# Side-chain swaps in a minibinder for a bleomycin resistance protein

The target was a bleomycin resistance protein from Halobacteriales, possibly one domain of it.

Target sequence: MEWAPLTPELLVTDYQKSFSFYVETLDFTAEYTREDPLFAYLSVEGAQLMIEERTGSEWWVTSEINHPYGRGVNFQITVDAIDPYANRLKNDGYQLFKGIQEEWYQVDEGESGNRQFLIQDPDGYLLRFMEHIGTR

Starting binder sequence: NEARRSARRLFRTFLRMAAGAPPSIRAEFSEKQEKLFKKVLESGSEEDYRRFKALFRKFLRRAFEARRERRQ

Every structure here was computed, and every verdict on binding is a prediction from a modeled interface, not a measurement.

## 1. p.Glu2Lys

We began with p.Glu2Lys, in the binder's first helix, and it was computed to be unfavorable. The swap reversed a charge near the start of the chain. The model could not place the binder reliably with either residue, so we had no contacts to explain the result. The starting sequence remained our working design.

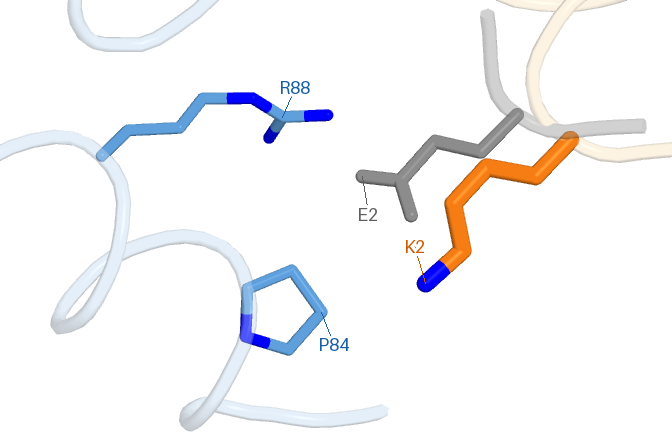
Close-up of p.Glu2Lys near target Pro84 and Arg88, with the old side chain in gray, the new one in orange and the target's residues in blue. Each close-up shows one of several predicted models, with close polar atoms joined by dashes; the text goes by what most predictions agree on, which may be fewer bonds.

## 2. p.Arg16Glu

Farther along that helix came p.Arg16Glu, which was predicted to be deleterious. Here the charge went the other way, from positive to negative. The binder's position was uncertain both before and after, so we could not tie the loss to any particular target residue. We kept the working design as it was.

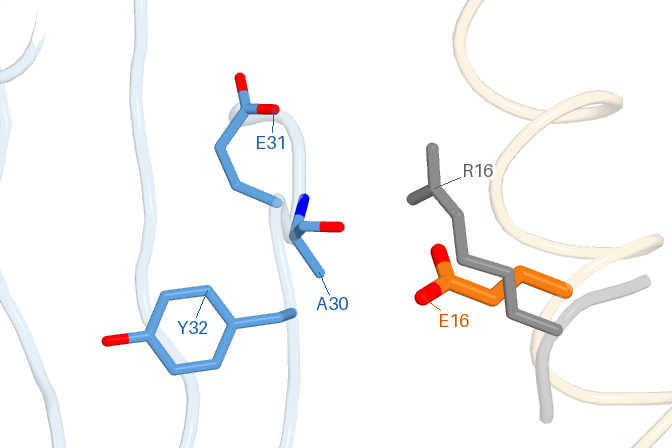
Close-up of p.Arg16Glu beside target Ala30, Glu31 and Tyr32.

## 3. p.Glu65Ala

In the third helix, p.Glu65Ala made the binder more likely to bind, by the model, and gave us a new working design. The complex now had a pose we could read, yet Ala65 made no consistent contact with the target, so the benefit was presumably indirect. Alanine favors helices, and the swap also removed a negative charge, but the contacts could not tell us whether either mattered.

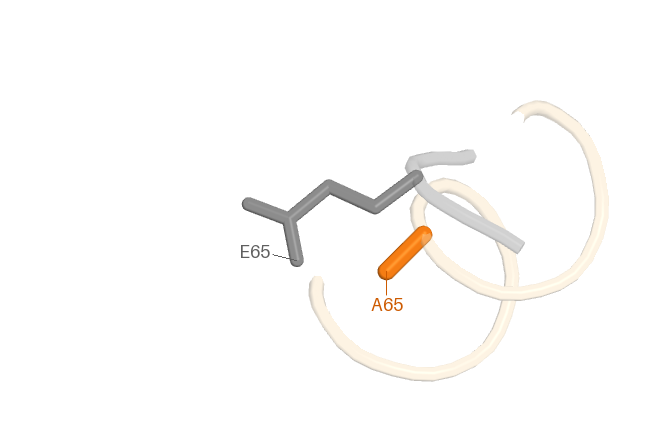
Close-up of p.Glu65Ala, with no target residue near enough to be drawn.

## 4. p.Arg16Val

We returned to position 16 with p.Arg16Val. It was predicted to be strongly advantageous, and we carried it forward.

Arg16 had rested against target Glu31, forming a salt bridge to it and a hydrogen bond to its backbone. Valine gave up those polar bonds and lay against both Glu31 and Tyr32, while binder Arg9 gained contact with target Asp27. Why would losing a salt bridge help? A plausible reading is that this target strand suits a compact, nonpolar neighbor better than a long, charged one. That would also fit the poor showing of glutamate here.

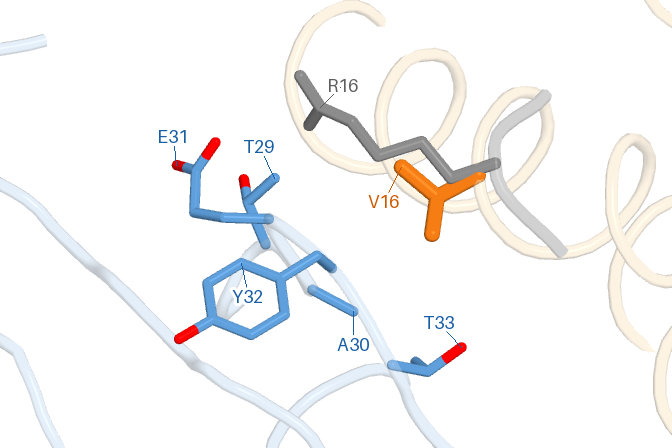
Close-up of p.Arg16Val along the target stretch from Thr29 to Thr33, including Glu31 and Tyr32.

## 5. p.Leu15Gln

One residue back, p.Leu15Gln was predicted to be neutral. Neither leucine nor glutamine engaged the target in any regular way. Neighbors in a helix point in different directions, which probably let this position turn polar right beside an important contact. The working design kept its leucine.

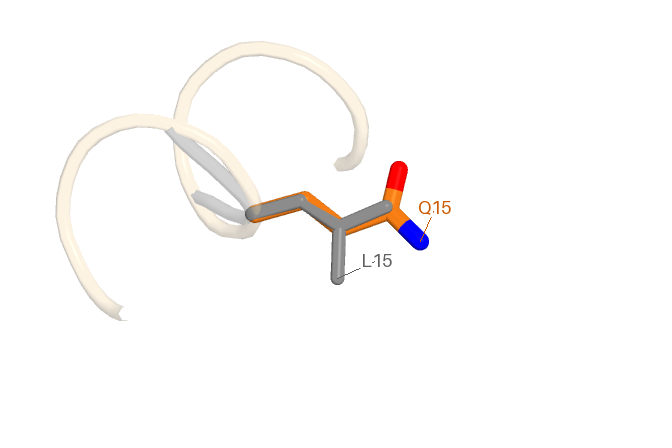
Close-up of p.Leu15Gln, where no target residue lies within drawing range.

## 6. p.Phe59Tyr

The swap p.Phe59Tyr, in the third helix, was computed to be unfavorable, and we left it behind. It added just a hydroxyl group, and neither ring had lasting contact with the target, so the interface offered no explanation. Perhaps the polar group disturbed the packing between the binder's own helices.

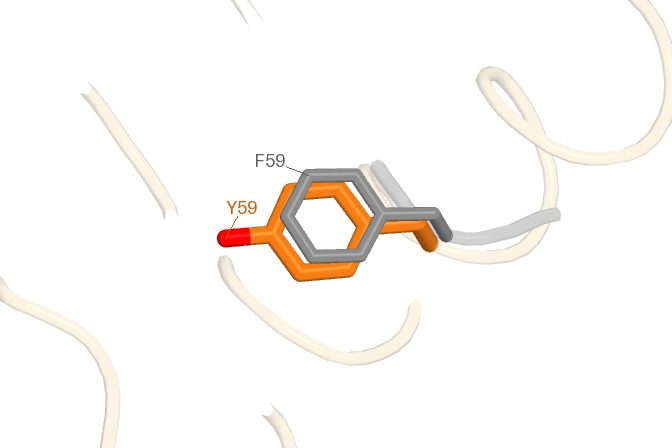
Close-up of p.Phe59Tyr, with the target too distant for any of its residues to appear.

## 7. p.Thr13Tyr

With p.Thr13Tyr, in the first helix, the binder became far less likely to bind, by the model. Thr13 had nestled among target Phe19, Val23 and Ala30 and hydrogen-bonded to the Ala30 backbone. With tyrosine, the model no longer settled on a trustworthy pose.

Threonine offers a methyl group for packing and a hydroxyl for bonding, both close to the main chain. Tyrosine also has a hydroxyl, but at the far end of a large ring, and most likely there was no room for it. We kept Thr13.

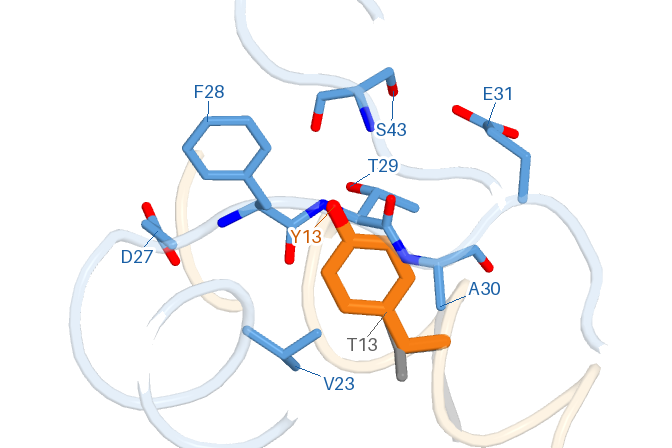
Close-up of p.Thr13Tyr, with the variant laid onto the earlier design's pose, near target Val23, Asp27, Phe28, Thr29, Ala30, Glu31 and Ser43.

## 8. p.Phe56Lys

Next was p.Phe56Lys, in the third helix, which was predicted to be damaging and was not kept. The phenylalanine had pressed against target Val23, whereas lysine only grazed it.

Other contacts shifted too. Binder Thr13 lost target Phe19. Binder Arg9 traded its packing and salt bridge with Asp27 for a hydrogen bond to that residue's backbone and contact with Val44, and binder Glu2 gained a salt bridge to Arg88. Those gains apparently could not replace a nonpolar ring covering a nonpolar patch.

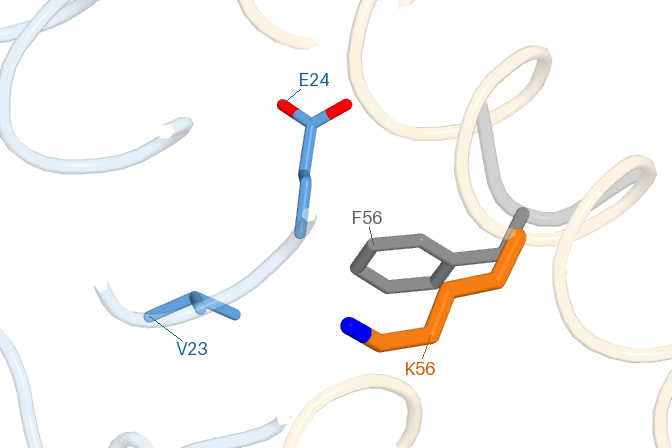
Close-up of p.Phe56Lys next to target Val23 and Glu24.

## 9. p.Arg67Ile

Toward the end of the third helix, p.Arg67Ile was predicted to be beneficial and joined the working design. Arg67 had touched target Glu35 and Leu38, both in a loop, and formed a salt bridge with Glu35. Isoleucine kept only the contact with Leu38.

So once again a salt bridge proved dispensable. Exposed ion pairs often contribute little because water competes for both charges, and a branched hydrocarbon was probably the better partner for the target's leucine.

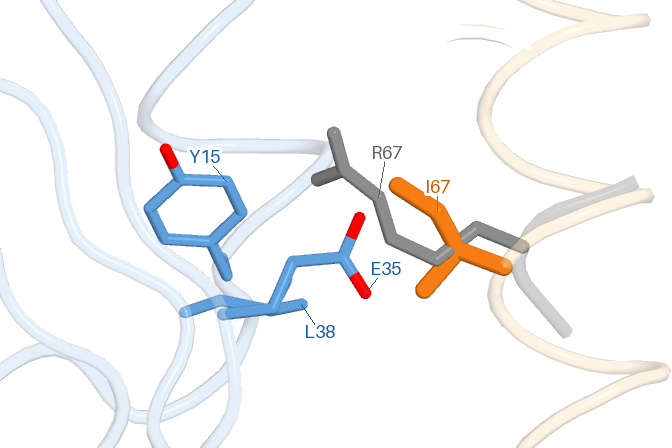
Close-up of p.Arg67Ile near target Tyr15, Glu35 and Leu38.

## 10. p.Glu2Trp

Back at the start of the chain, p.Glu2Trp was predicted to be tolerated, with no real gain. Glutamate had touched only target Pro84, while the broad tryptophan ring reached Asp27, Tyr85 and Arg88 as well. Meanwhile, binder Arg5 lost its salt bridge to target Glu45, and binder Ser6 lost its hydrogen bond to Arg88. These changes may have canceled out, or this edge of the interface may simply have counted for little. Glu2 stayed.

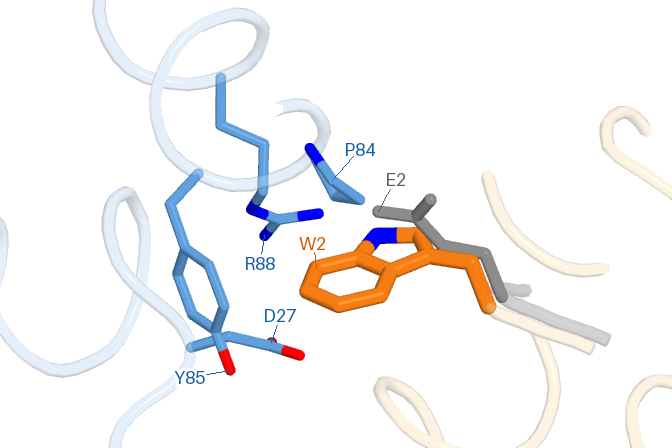
Close-up of p.Glu2Trp among target Asp27, Pro84, Tyr85 and Arg88.

## 11. p.Arg12Gln

In the middle of the first helix, p.Arg12Gln left the binder about as likely to bind as before, by the model. Both side chains leaned on target Thr29, and glutamine added a hydrogen bond to Glu31. A long polar side chain seemed sufficient here, with or without a positive charge. The working design retained Arg12.

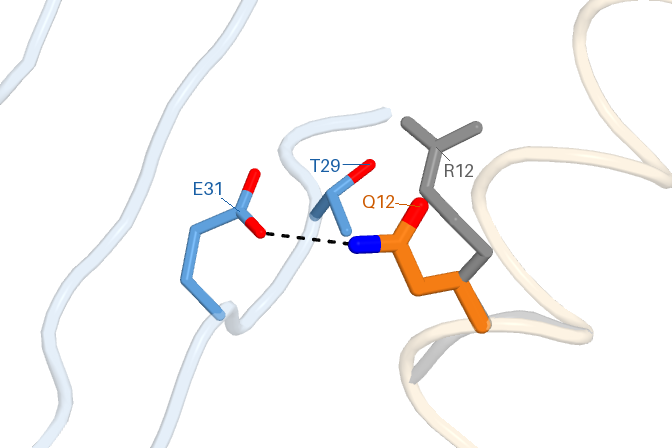
Close-up of p.Arg12Gln with target Thr29 and Glu31.

## 12. p.Glu2Gln

The swap p.Glu2Gln was computed to be neither favorable nor unfavorable, so we did not adopt it. Glutamine has nearly the shape of glutamate without the charge, and it kept the contact with target Pro84. The salt bridge from binder Arg5 to target Glu45 disappeared again, at no evident cost. Neither that bridge nor a negative charge at position 2 looked essential.

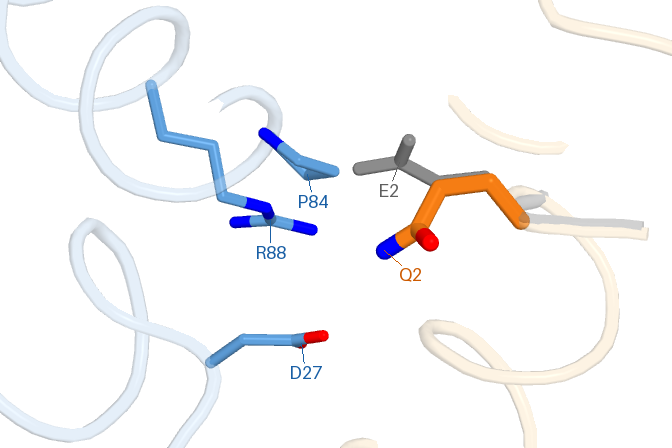
Close-up of p.Glu2Gln near target Asp27, Pro84 and Arg88.

## 13. p.Leu60Val

In the third helix, p.Leu60Val was predicted to be neutral. Leucine had spanned target Phe19 and Glu24, and the shorter valine reached only Phe19. Binder Thr13 also lost touch with Phe19, while binder Arg57 gained a salt bridge to target Asp92 and binder Ile67 met target Glu35. The interface appeared able to adjust to a smaller side chain that was still nonpolar. We stayed with Leu60.

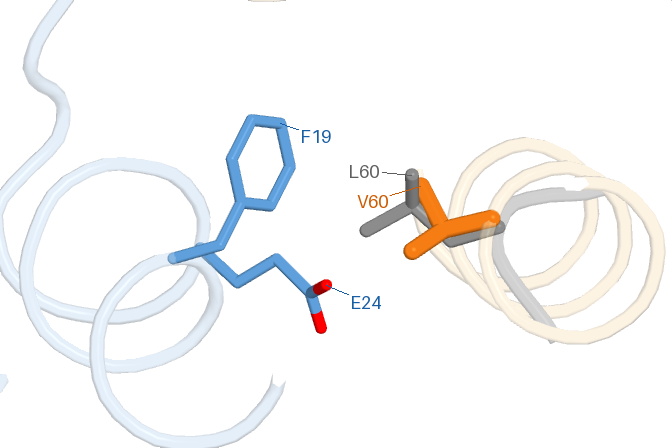
Close-up of p.Leu60Val facing target Phe19 and Glu24.

## 14. p.Leu10Lys

Then came p.Leu10Lys, in the first helix. This swap was computed to be favorable, and it entered the working design. Leucine had only brushed target Val23. Lysine ran alongside Glu24, hydrogen-bonded to the backbones of Val23 and Glu24, and formed a salt bridge with Asp27.

There were costs. Binder Arg9 lost its own bridge to Asp27 and sat near the like charge of target Arg88, and the bonds from binder Arg5 to Glu45 and from Ser6 to Arg88 were lost. Even so, an amino group among backbone carbonyls and acidic side chains probably suited this spot much better than a leucine with little to cover.

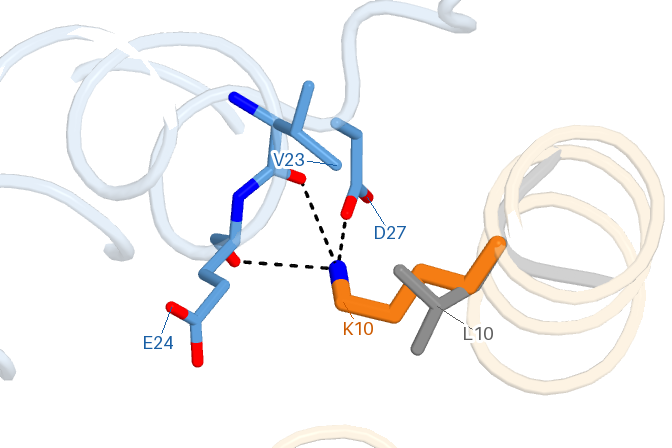
Close-up of p.Leu10Lys with target Val23, Glu24 and Asp27.

## 15. p.Met17Tyr

By the model, p.Met17Tyr, also in the first helix, made binding less likely. Methionine had lain against target Phe19. Tyrosine kept that contact, touched Thr33 and hydrogen-bonded to Tyr15, so the contacts alone did not account for the decline. The rigid ring may have fitted less comfortably than the flexible methionine, which we kept.

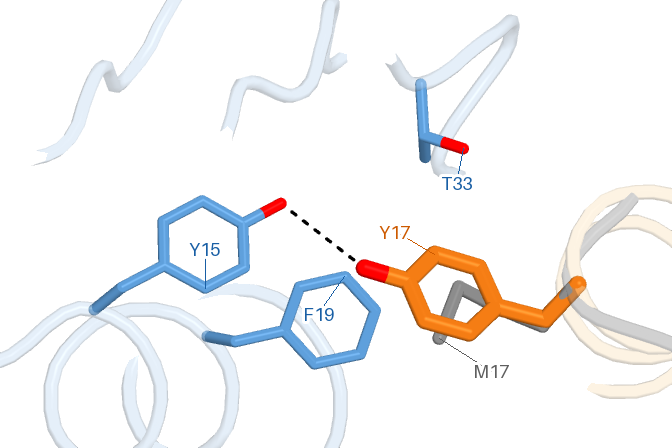
Close-up of p.Met17Tyr near target Tyr15, Phe19 and Thr33.

## 16. p.Arg57His

For p.Arg57His, in the third helix, the predicted effect was neutral. Arginine had made only glancing contact with target Glu24, whereas histidine settled against it and formed a hydrogen bond. That bond may have been worth little more than the ones glutamate could already make with water. The working design was unchanged.

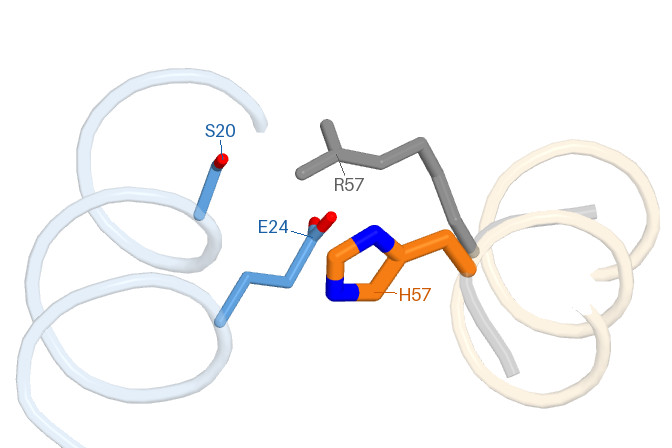
Close-up of p.Arg57His beside target Ser20 and Glu24.

## 17. p.Glu2Asp

The swap p.Glu2Asp was predicted to be tolerated but brought no advantage, and Glu2 remained. In this working design, glutamate touched target Pro84 and formed a salt bridge with Arg88. The shorter aspartate kept the bridge and lost Pro84. Position 2 had thus accepted acidic, neutral and aromatic residues. Only lysine had fared worse, possibly through repulsion by Arg88, although that step had lacked a reliable pose.

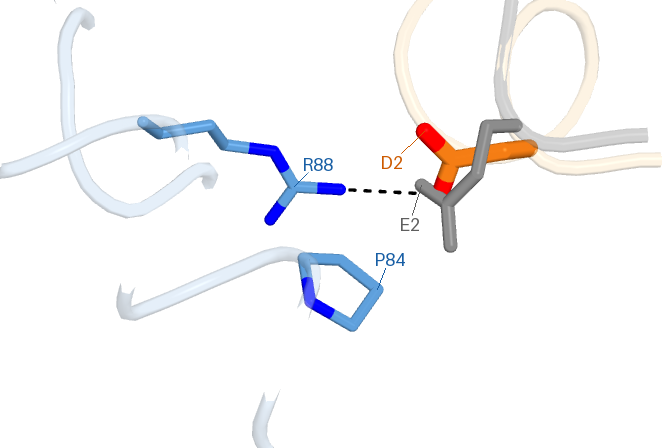
Close-up of p.Glu2Asp with target Pro84 and Arg88.

## What this target wants from a binder

The best design carried p.Leu10Lys/p.Arg16Val/p.Glu65Ala/p.Arg67Ile. It was far more likely to bind than the starting sequence, by the model, and its interface was predicted with confidence.

Final binder sequence: NEARRSARRKFRTFLVMAAGAPPSIRAEFSEKQEKLFKKVLESGSEEDYRRFKALFRKFLRRAFAAIRERRQ

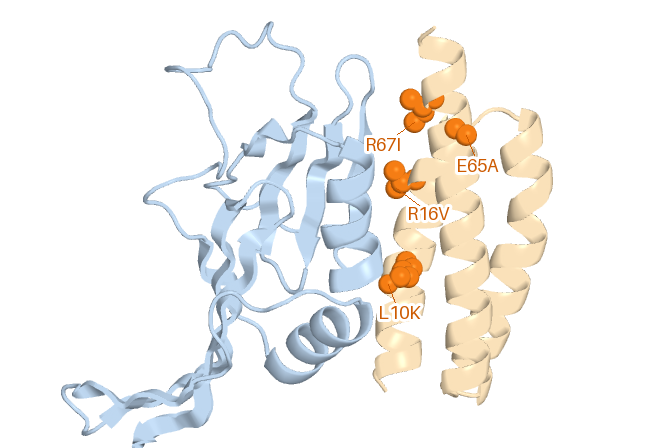
The whole final complex, with the target in pale blue, the binder in pale orange and the side chains that differ from the start as orange spheres.

The predictions favored a nonpolar center over target Phe19 and Val23, built from the binder's first and third helices. They favored small Thr13, with its bond to the Ala30 backbone, flexible Met17, aromatic Phe56, and leucine or valine at position 60. Binder Phe64 also covered target Tyr15, Gln16 and Phe19, though it was never varied. On the flanks, branched nonpolar residues did better than arginine: Val16 against target Glu31 and Tyr32, and Ile67 against Leu38.

Positive charge was favored at binder position 10, where lysine reached target Asp27 and the nearby backbone. At the binder's tail, Arg68 hydrogen-bonded to target Gln16, Arg70 paired with Glu35, and Arg71 with Asp36 and Glu53, but their worth went untested. Away from the interface, Ala65 and Phe59 were preferred, while positions 2, 12, 15 and 57 allowed some latitude.

The predictions argued against tyrosine at binder positions 13, 17 and 59, a charged residue at 16, and lysine at 56 or, less securely, at 2. Across these steps, they favored a side chain matched in size and chemistry to its patch of the target over one that merely added contacts.